Reading a nanobody's contact surface on a TolC family protein

One aspartate stands out on the helical face where this binder sits: an acidic side chain among mostly greasy and uncharged neighbours, paired with an arginine from the binder. The target is a TolC family protein from Prevotella, and the binder is a nanobody, a single antibody domain that makes its contacts through loops called CDRs.

Target sequence: MGVGVKYSLSSLFKSNKTIRRAKEQLRLSNTAHSVAAETVNNNMQQAYTMHKQSFVELRTQQKSVELAQQNYQVVSNRYNNQLALITDMIDASNIKLNAELQEVNARINIAYTYYNVRYAAGNI
Starting nanobody: QVQLVESGGGLVQAGGSLRLSCAVSGRTDSSNIMGWFRQAPGKEREFVATIVGFGSYQLYADSVKGRFTISRDTAKNMVFLQMNSLKIEDTALYYCAVASSGGGFLLRSPDYYAYWGQGTQVTVSS

Co-folded model of the target and the binder:
């Protein structure tokens, strides 16, 4: 009695079908991996873009604060010289306060978008 | 050269609504402050509303507060005035205006607006 490997047409057919199934599973796995990688990359690009935009927004609000502060100073001088009304001072003060609050919000948004970038990278 | 063209005026019944538009061309650096004024026959031009780009601030005359809303579309360089709950007293020629460059704007005074449109008539009937 010897040890031998029997090879039959049924075994050949099973081996061929097994190879085709393995190739299909590899193709599906490669496709799923490619879709997952593209999704992670898109999420990271979106988060990075929003973070970069948050710095542009801060610069915009800093310029707005500068304009609002300059306006307040000139309106205050006009008021002190009897060339503006108290309502003009209130308007200038409200503009300045609103600009300063919007700058604070822009600074907070930088921190928020920073953590969104970190979160997107952590999901890899 | 700055040009302003108002539109959207017309005849409307009391309690009705209109939306005025102002297209601004040839912008200057002072386009951050845009406003609406109105003038009834025989009266002086009066402040209605102003929108300030820096600080994202809107200001209204007491007579229109709660009924009118000023807004702008920066991309299209347009300013709008949504007028609701219109009254006979709102009948006037409505002007769009852009402020002078520089600081110290007295937002309620026509003297601090450098560029004006020709106006659009709003008539409110009973």
């Amino acid at each position: 009695m010897g040890v031998g490997v029997k090879y039959s047409l049924s075994s050949l057919f099973k081996s061929n079908k097994t190879i085709r199934r393995a190739k299909e599973q590899l193709r599906l796995s490669n496709t799923a991996h490619s879709v997952a990688a593209e999704t992670v990359n898109n999420n990271m690009q979106q988060a990075y873009t929003m973070h970069k935009q948050s710095f542009v927004e801060l610069r915009t609000q800093q310029k707005s604060v500068e304009l609002a502060q300059q306006n307040y100073q000139v309106v205050s001088n006009r008021y002190n010289n009897q060339l503006a009304l108290i309502t003009d001072m209130i308007d200038a003060s409200n503009i300045k306060l609103n600009a300063e609050l919007q700058e604070v919000n822009a600074r907070i948004n930088i921190a928020y978008t920073y953590y969104n970038v970190r979160y997107a990278a952590g999901n890899i | 050269q700055v040009q302003l063209v108002e539109s959207g005026g017309g005849l409307v019944q009391a309690g009705g609504s209109l939306r005025l538009s102002c297209a601004v061309s040839g912008r200057t650096d002072s386009s951050n402050i845009m406003g609406w004024f109105r003038q009834a026959p025989g009266k002086e031009r009066e402040f209605v509303a102003t929108i300030v780009g820096f600080g994202s601030y809107q200001l209204y005359a007491d007579s229109v507060k709660g009924r009118f809303t000023i807004s702008r579309d920066t991309a299209k360089n347009m300013v709008f005035l949504q007028m609701n709950s219109l009254k006979i007293e709102d009948t006037a020629l409505y002007y769009c205006a852009v402020a002078s460059s520089g600081g110290g704007f007295l937002l309620r005074s026509p003297d601090y607006y450098a560029y004006w449109g020709q106006g659009t008539q709003v008539t409110v009937s009973s």

Residues are numbered sequentially along each chain, not by an antibody scheme. The aspartate is Asp91 of the target, and its partner is Arg108 in the binder's CDR3. Nearby, CDR2 lays Phe54 over the target's Ser64, Leu67, Ala68, Asn71 and Ile95. Every structure and binding outcome here was computed by a predictive model; none was measured. Each variant is compared with the incumbent, the best design so far, which at first is the starting nanobody.

1. Problem: Take phenylalanine 54 to asparagine together with leucine 59 to phenylalanine, both in CDR2. Phe54 packs on the target's Ser64, Leu67, Ala68, Asn71 and Ile95, and Leu59 packs on Asp91. Can you tell whether this pair of edits makes a weaker binder?
Solution: Yes, a much weaker binder is predicted, and the incumbent stays. The model finds no reliable placement for the variant. Asparagine is smaller and polar, so it probably covers the greasy patch poorly, though the share due to Phe59 is unknown.

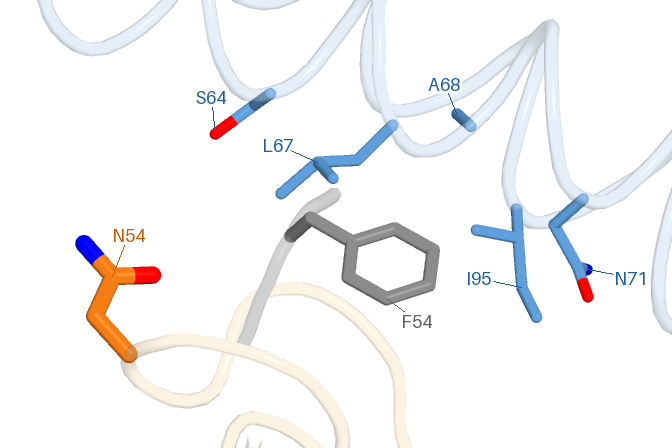
Close-up of phenylalanine 54 to asparagine, laid onto the earlier design's pose, with the old side chain gray, the new one orange and target residues Ser64, Leu67, Ala68, Asn71 and Ile95 blue. Dashes in these pictures mark polar contacts in a single prediction; the description keeps to bonds found in a majority of the models.

2. Problem: Now phenylalanine 54 becomes leucine, and leucine 107 in CDR3 becomes phenylalanine. Phe54 has the contacts just described; Leu107 only grazes the target's Asp91 and Ile95. Could the two edits give the binder a tighter hold?
Solution: No, a far looser hold is predicted, and the incumbent is unchanged. Again no dependable pose emerges. Leucine is greasy but smaller than phenylalanine and not aromatic, which may leave the patch underfilled; the edit at 107 could also contribute.

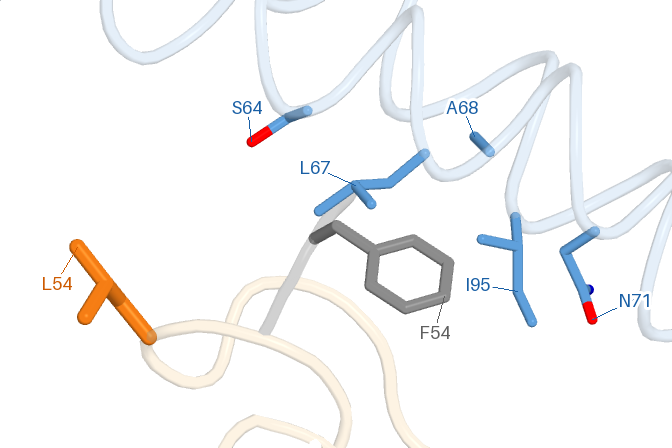
Close-up of phenylalanine 54 to leucine, laid onto the earlier design's pose, with target residues Ser64, Leu67, Ala68, Asn71 and Ile95.

3. Problem: Arg108 in CDR3 forms the salt bridge with the target's Asp91. If you tried arginine 108 to histidine, alone, what outcome for binding would you anticipate?
Solution: A steep decline is predicted, so the incumbent keeps Arg108. The variant's placement is too uncertain to read contacts from. Histidine is shorter and mostly uncharged at neutral pH, so it is likely a poor substitute in a salt bridge.

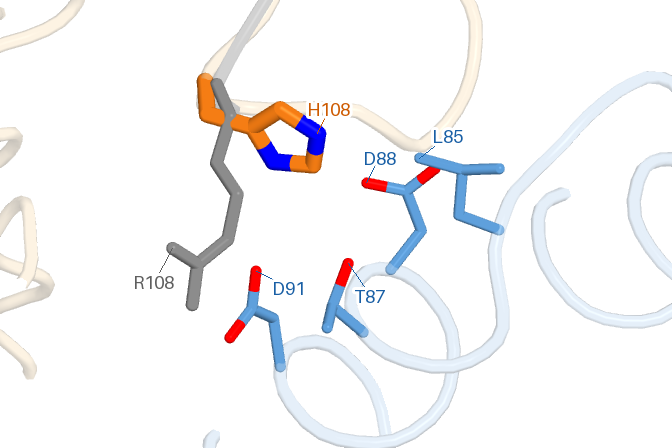
Close-up of arginine 108 to histidine, laid onto the earlier design's pose, with target residues Leu85, Thr87, Asp88 and Asp91.

4. Problem: Two CDR3 edits come together: phenylalanine 105 to proline and tyrosine 112 to asparagine. Phe105 makes a backbone hydrogen bond to the target's Asn71, while Tyr112 hydrogen-bonds to and packs on Arg78. What is the binding consequence?
Solution: Strongly reduced binding is predicted, and the incumbent stands. The model cannot settle the variant on the target. Proline is rigid and may disturb the loop at 105, but this pair doesn't show which edit does the harm.

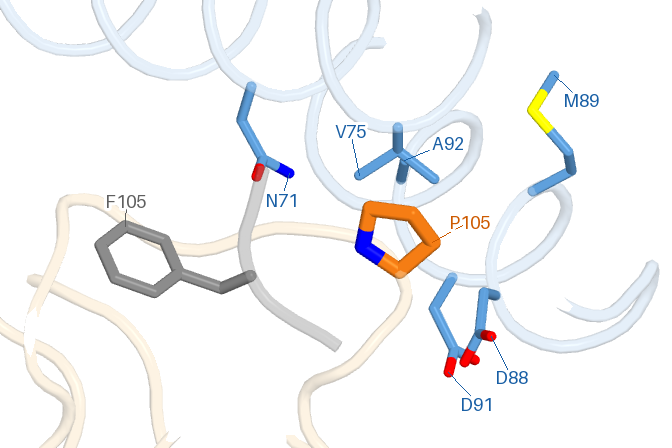
Close-up of phenylalanine 105 to proline, laid onto the earlier design's pose, with target residues Asn71, Val75, Asp88, Met89, Asp91 and Ala92.

5. Problem: Consider phenylalanine 54 to tyrosine with phenylalanine 105 to glycine. Phe54 covers the target's Ser64, Leu67, Ala68, Asn71 and Ile95; Phe105 offers its backbone hydrogen bond to Asn71. Is the result a weaker binder?
Solution: Yes, much weaker by prediction, and the incumbent remains. No trustworthy pose is returned. Tyrosine keeps the aromatic ring but adds a polar hydroxyl, which may suit the greasy patch less well; glycine at 105 is an equally open suspect.

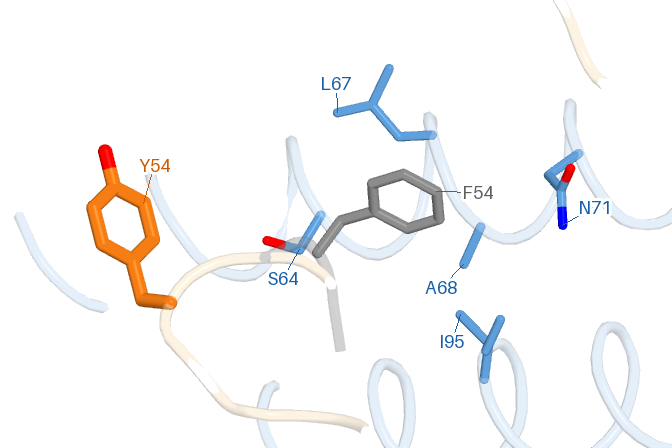
Close-up of phenylalanine 54 to tyrosine, laid onto the earlier design's pose, with target residues Ser64, Leu67, Ala68, Asn71 and Ile95.

6. Problem: Tyr112 in CDR3 hydrogen-bonds to the target's Arg78 and packs against it. Could tyrosine 112 to serine, alone, give the binder a tighter hold?
Solution: Yes, a tighter hold is predicted, and the variant becomes the incumbent, carrying Ser112 forward. Yet Ser112 makes no lasting contact with the target. The contacts therefore don't explain the gain; they suggest only that the Arg78 contact is dispensable.

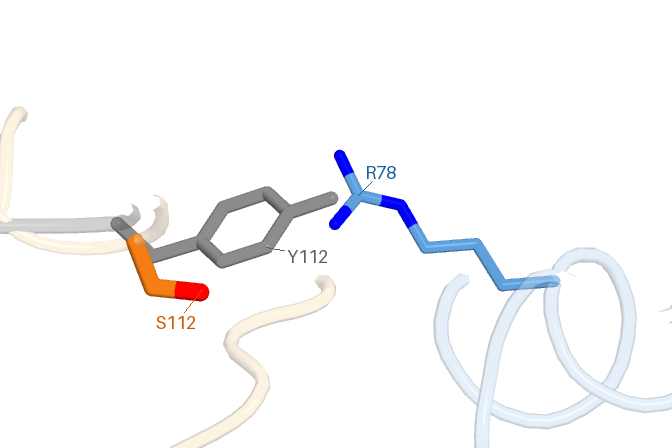
Close-up of tyrosine 112 to serine, with target residue Arg78.

7. Problem: Try glycine 55 to alanine in CDR2 with glycine 103 to lysine in CDR3. In the incumbent, Gly55 lightly touches the target's Ser64, Ile95, Asn98, Ala99 and Gln102, and Gly103 brushes Asn71 and Val74. What outcome for binding would you anticipate?
Solution: An improvement is predicted, and both edits join the incumbent. Ala55 now packs on Ile95, while Lys103 still only brushes Asn71 and Val74. The backbones of Phe54 and Ser56 gain hydrogen bonds to Gln102 and Asn98, and Tyr57 trades its contacts with Asp91 for a hydrogen bond to Asn94. Alanine's small greasy methyl plausibly suits Ile95, but the edits are not separated.

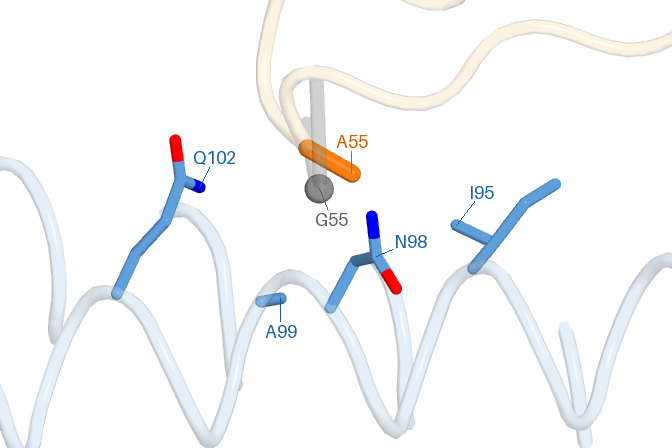
Close-up of glycine 55 to alanine, with target residues Ile95, Asn98, Ala99 and Gln102.

8. Problem: Phe54 now packs on the target's Ser64, Leu67, Ala68 and Ile95, with backbone hydrogen bonds to Ser64 and Gln102. Phenylalanine 54 to aspartate is the only edit. What does it do to binding?
Solution: Severely reduced binding is predicted, and the incumbent keeps Phe54. The variant has no pose firm enough to interpret. A small, charged side chain probably pays a price against this largely greasy patch, and here no second edit shares the blame.

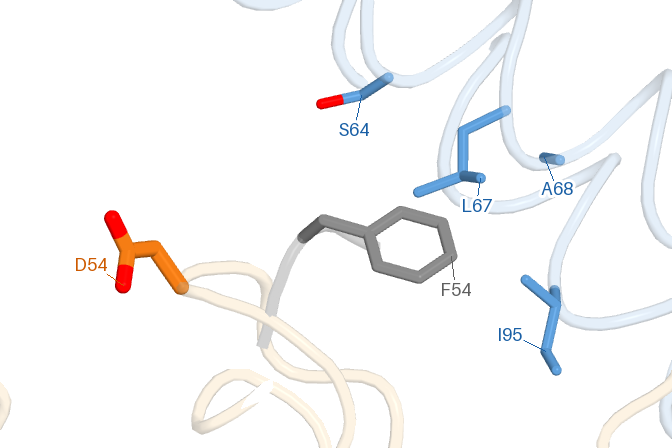
Close-up of phenylalanine 54 to aspartate, laid onto the earlier design's pose, with target residues Ser64, Leu67, Ala68 and Ile95.

9. Problem: Gly102 in CDR3 has no lasting contact with the target. Does glycine 102 to asparagine make the binder weaker?
Solution: Not weaker, just about equivalent by prediction, so the incumbent is retained. Asn102 only skims the target's Asn71, and so slight a contact likely adds little.

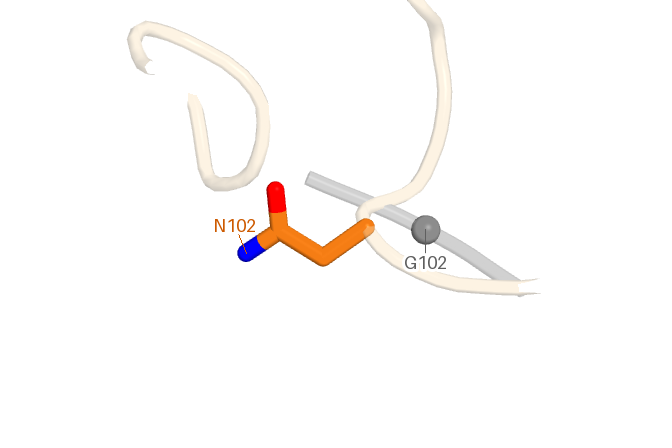
Close-up of glycine 102 to asparagine, with no target residue close enough to be drawn.

10. Problem: Glycine 102 to proline is paired with phenylalanine 105 to arginine. Gly102 sits clear of the target, and Phe105 has its backbone hydrogen bond to Asn71. Could this pair tighten the hold?
Solution: No, a looser hold is predicted, and the incumbent stays. Pro102 remains clear of the target and Arg105 keeps the backbone bond to Asn71. In CDR2, however, the backbone bonds from Phe54 to Gln102 and from Ser56 to Asn98 disappear. Those losses may account for the decline, without showing which edit causes them.

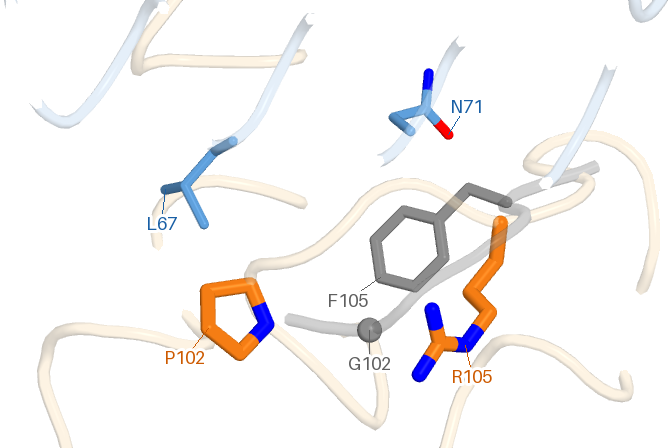
Close-up of phenylalanine 105 to arginine and glycine 102 to proline, with target residues Leu67 and Asn71.

11. Problem: Still in CDR3, glycine 104 becomes arginine and leucine 106 becomes proline. Gly104 makes a backbone hydrogen bond to the target's Asn71, and Leu106 packs on Asp88. What would you expect for binding?
Solution: A large decline is predicted, and neither edit is kept. Arg104 merely grazes Leu67 and Asn71, and Pro106 hardly meets Asp88. Phe105 gains packing on Val75 but loses its backbone bond to Asn71, and the CDR2 backbone bonds to Gln102 and Asn98 go too. A bulky charged residue and a rigid one may together upset the loop.

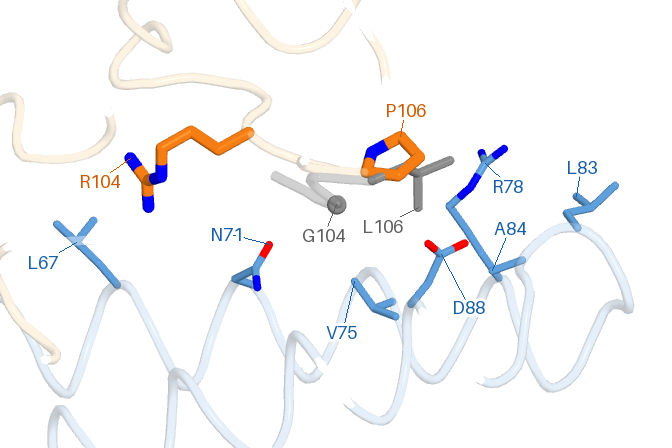
Close-up of leucine 106 to proline and glycine 104 to arginine, with target residues Leu67, Asn71, Val75, Arg78, Leu83, Ala84 and Asp88.

12. Problem: Lys103 in the incumbent just brushes the target's Asn71 and Val74. Summarise the consequence of reversing its charge, lysine 103 to glutamate.
Solution: Essentially unaltered binding is predicted, and Lys103 stays in the incumbent. Glu103 packs on Val74. Neither Asn71 nor Val74 is charged, which may be why the sign of the charge matters little.

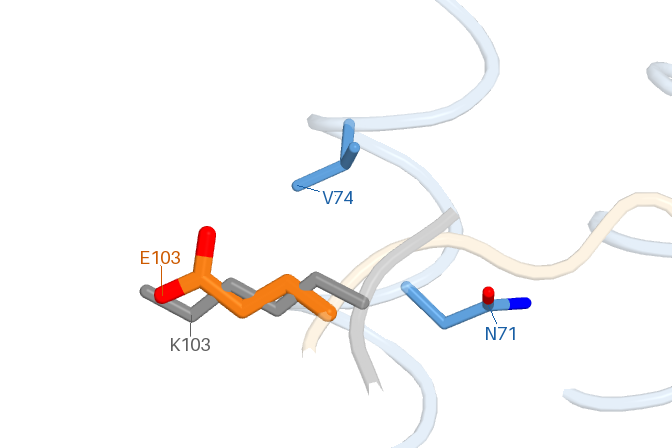
Close-up of lysine 103 to glutamate, with target residues Asn71 and Val74.

13. Problem: Phenylalanine 54 to leucine returns, now with glycine 104 to asparagine. Phe54 packs on the target's Ser64, Leu67, Ala68 and Ile95 and has backbone bonds to Ser64 and Gln102; Gly104 has one to Asn71. Is this a weaker binder?
Solution: Yes, far weaker by prediction, and the incumbent holds. The model again fails to place the variant with confidence. Leucine's smaller, non-aromatic side chain may fill the patch less well, but Asn104 could be at fault too.

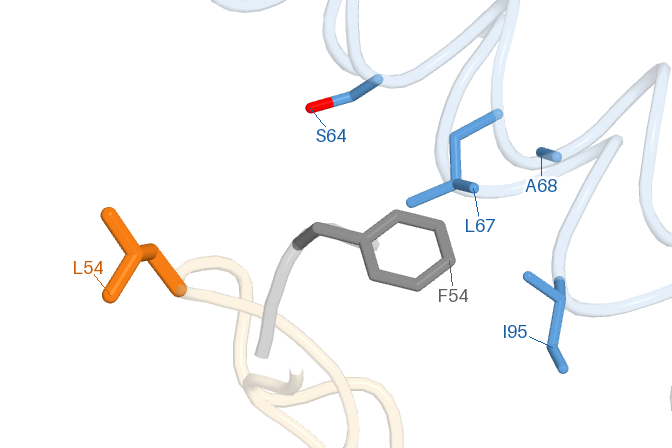
Close-up of phenylalanine 54 to leucine, laid onto the earlier design's pose, with target residues Ser64, Leu67, Ala68 and Ile95.

14. Problem: Glycine 102 to glutamate joins glycine 104 to serine. Gly102 has no lasting target contact, and Gly104 has the backbone bond to Asn71. Could they give a tighter hold?
Solution: No, the hold stays similar by prediction, and the incumbent is unchanged. Glu102 packs on the target's Leu67 and Ser104 on Val74, while the backbone bonds from position 104 to Asn71 and from Ser56 to Asn98 are lost. Gains and losses may roughly cancel.

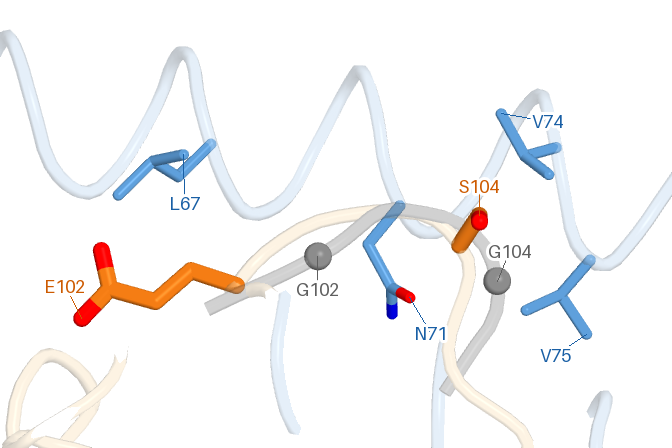
Close-up of glycine 104 to serine and glycine 102 to glutamate, with target residues Leu67, Asn71, Val74 and Val75.

15. Problem: Ser56 in CDR2 has a backbone hydrogen bond to the target's Asn98 and another hydrogen bond to Gln102. If you tried serine 56 to aspartate, what would you anticipate?
Solution: Essentially no change is predicted, and Ser56 remains. Asp56 keeps the backbone bond to Asn98 but loses the one to Gln102, which the backbone of Ala55 now picks up. That replacement may explain the even result.

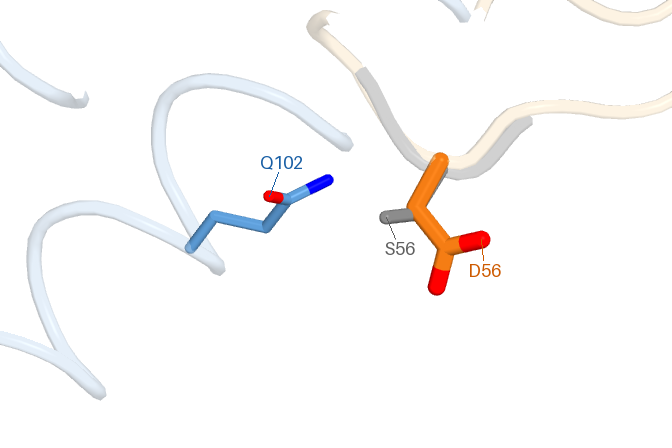
Close-up of serine 56 to aspartate, with target residue Gln102.

16. Problem: Isoleucine 33 to valine, in CDR1, accompanies serine 56 to asparagine. Ile33 has no lasting target contact; Ser56 bonds to Asn98 through its backbone and also to Gln102. What is the consequence for binding?
Solution: Enhanced binding is predicted, and both edits enter the incumbent. Val33 still makes no lasting contact, and Asn56 keeps the backbone bond to Asn98 but not the bond to Gln102. These contacts don't explain the gain, nor which edit brings it.

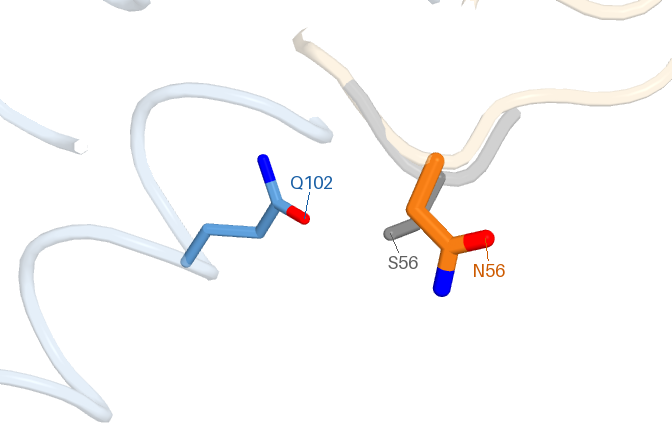
Close-up of serine 56 to asparagine, with target residue Gln102.

17. Problem: Serine 31 to histidine in CDR1 is combined with glycine 104 to isoleucine in CDR3. Ser31 has no lasting contact, and Gly104 now lightly touches the target's Asn71, Val74 and Val75. Is the binder weaker for it?
Solution: Yes, a weaker binder is predicted, and the incumbent stays. His31 remains out of contact. Ile104 packs on Asn71 and Phe105 on Val74, but Phe54 loses its backbone bond to Ser64, Leu106 its packing on Val75, and Leu107 its packing on Ile95. Isoleucine's bulk may displace these neighbours, though His31 is not ruled out.

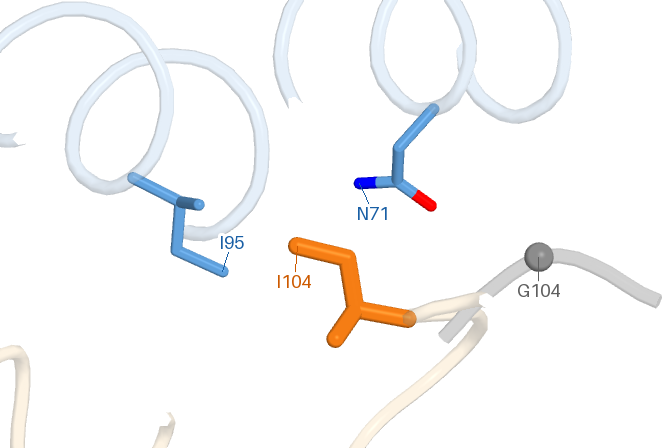
Close-up of glycine 104 to isoleucine, with the old binder laid onto the new pose and target residues Asn71 and Ile95.

18. Problem: Tyr57 in CDR2 hydrogen-bonds to the target's Asn94 and packs on Asn94, Ile95 and Asn98. Could tyrosine 57 to asparagine give a tighter hold?
Solution: No, a much looser hold is predicted, and Tyr57 is kept. Asn57 still packs on Ile95 and Asn98 but loses Asn94 altogether. Ala55 gains a backbone bond to Gln102, while Asn56 loses its bond to Asn98 and Leu106 its packing on Val75. The smaller side chain, without an aromatic ring, probably cannot cover the same ground.

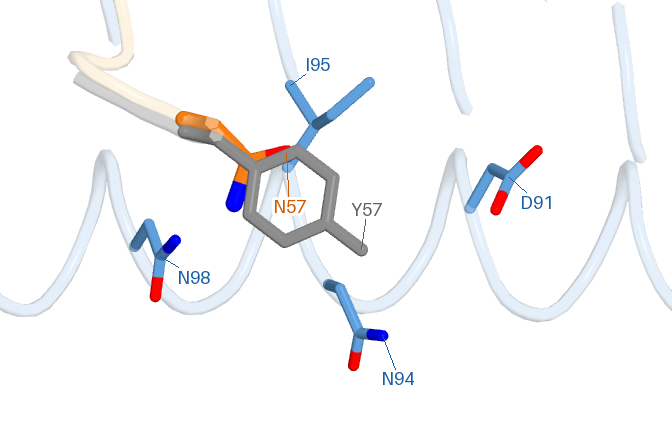
Close-up of tyrosine 57 to asparagine, with target residues Asp91, Asn94, Ile95 and Asn98.

The best design is therefore the incumbent from variant 16, with Val33, Ala55, Asn56, Lys103 and Ser112. It is predicted to bind far better than the starting nanobody, through an interface modelled with moderate confidence.

Final nanobody: QVQLVESGGGLVQAGGSLRLSCAVSGRTDSSNVMGWFRQAPGKEREFVATIVGFANYQLYADSVKGRFTISRDTAKNMVFLQMNSLKIEDTALYYCAVASSGKGFLLRSPDSYAYWGQGTQVTVSS

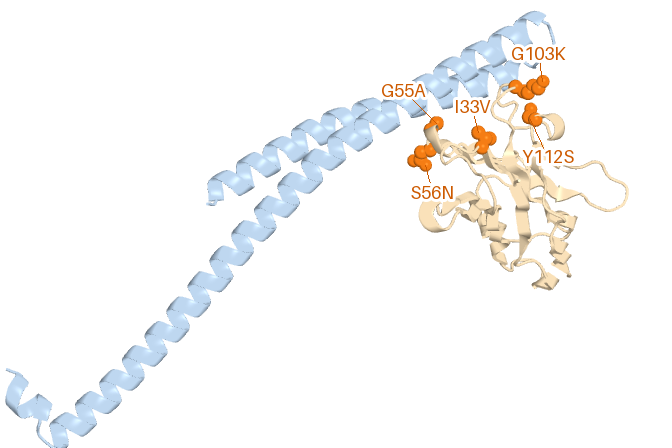
The whole final complex, with the target pale blue, the binder pale orange and the side chains that differ from the start shown as orange spheres.

What does this target want from a binder? The predictions favor a large, nonpolar aromatic at 54, over the target's Leu67, Ala68 and Ile95. Aspartate fails there on its own, and asparagine, leucine and tyrosine all fail in company. They also favor arginine at 108 to meet Asp91, and tyrosine at 57 to reach Asn94, Ile95 and Asn98; the single edits tried at these two positions are both costly.

Beside them, alanine at 55 and asparagine at 56 belong to improved designs, though each arrived with a partner. Position 104 seems to prefer something small: glycine is kept and serine is tolerated, while arginine, asparagine and isoleucine appear only in losing pairs. Phenylalanine at 105 and leucine at 106 are best left alone, with the caution that their replacements were never tested singly.

Other positions look freer. Lysine and glutamate are predicted to serve equally at 103, asparagine is neutral at 102, and serine at 112 is favored over tyrosine despite giving up Arg78. Above all, the predictions advise against polar or shrunken side chains on the greasy patch, against losing the positive charge facing Asp91, and against bulk or proline in the part of CDR3 that lies along Asn71 and Asp88.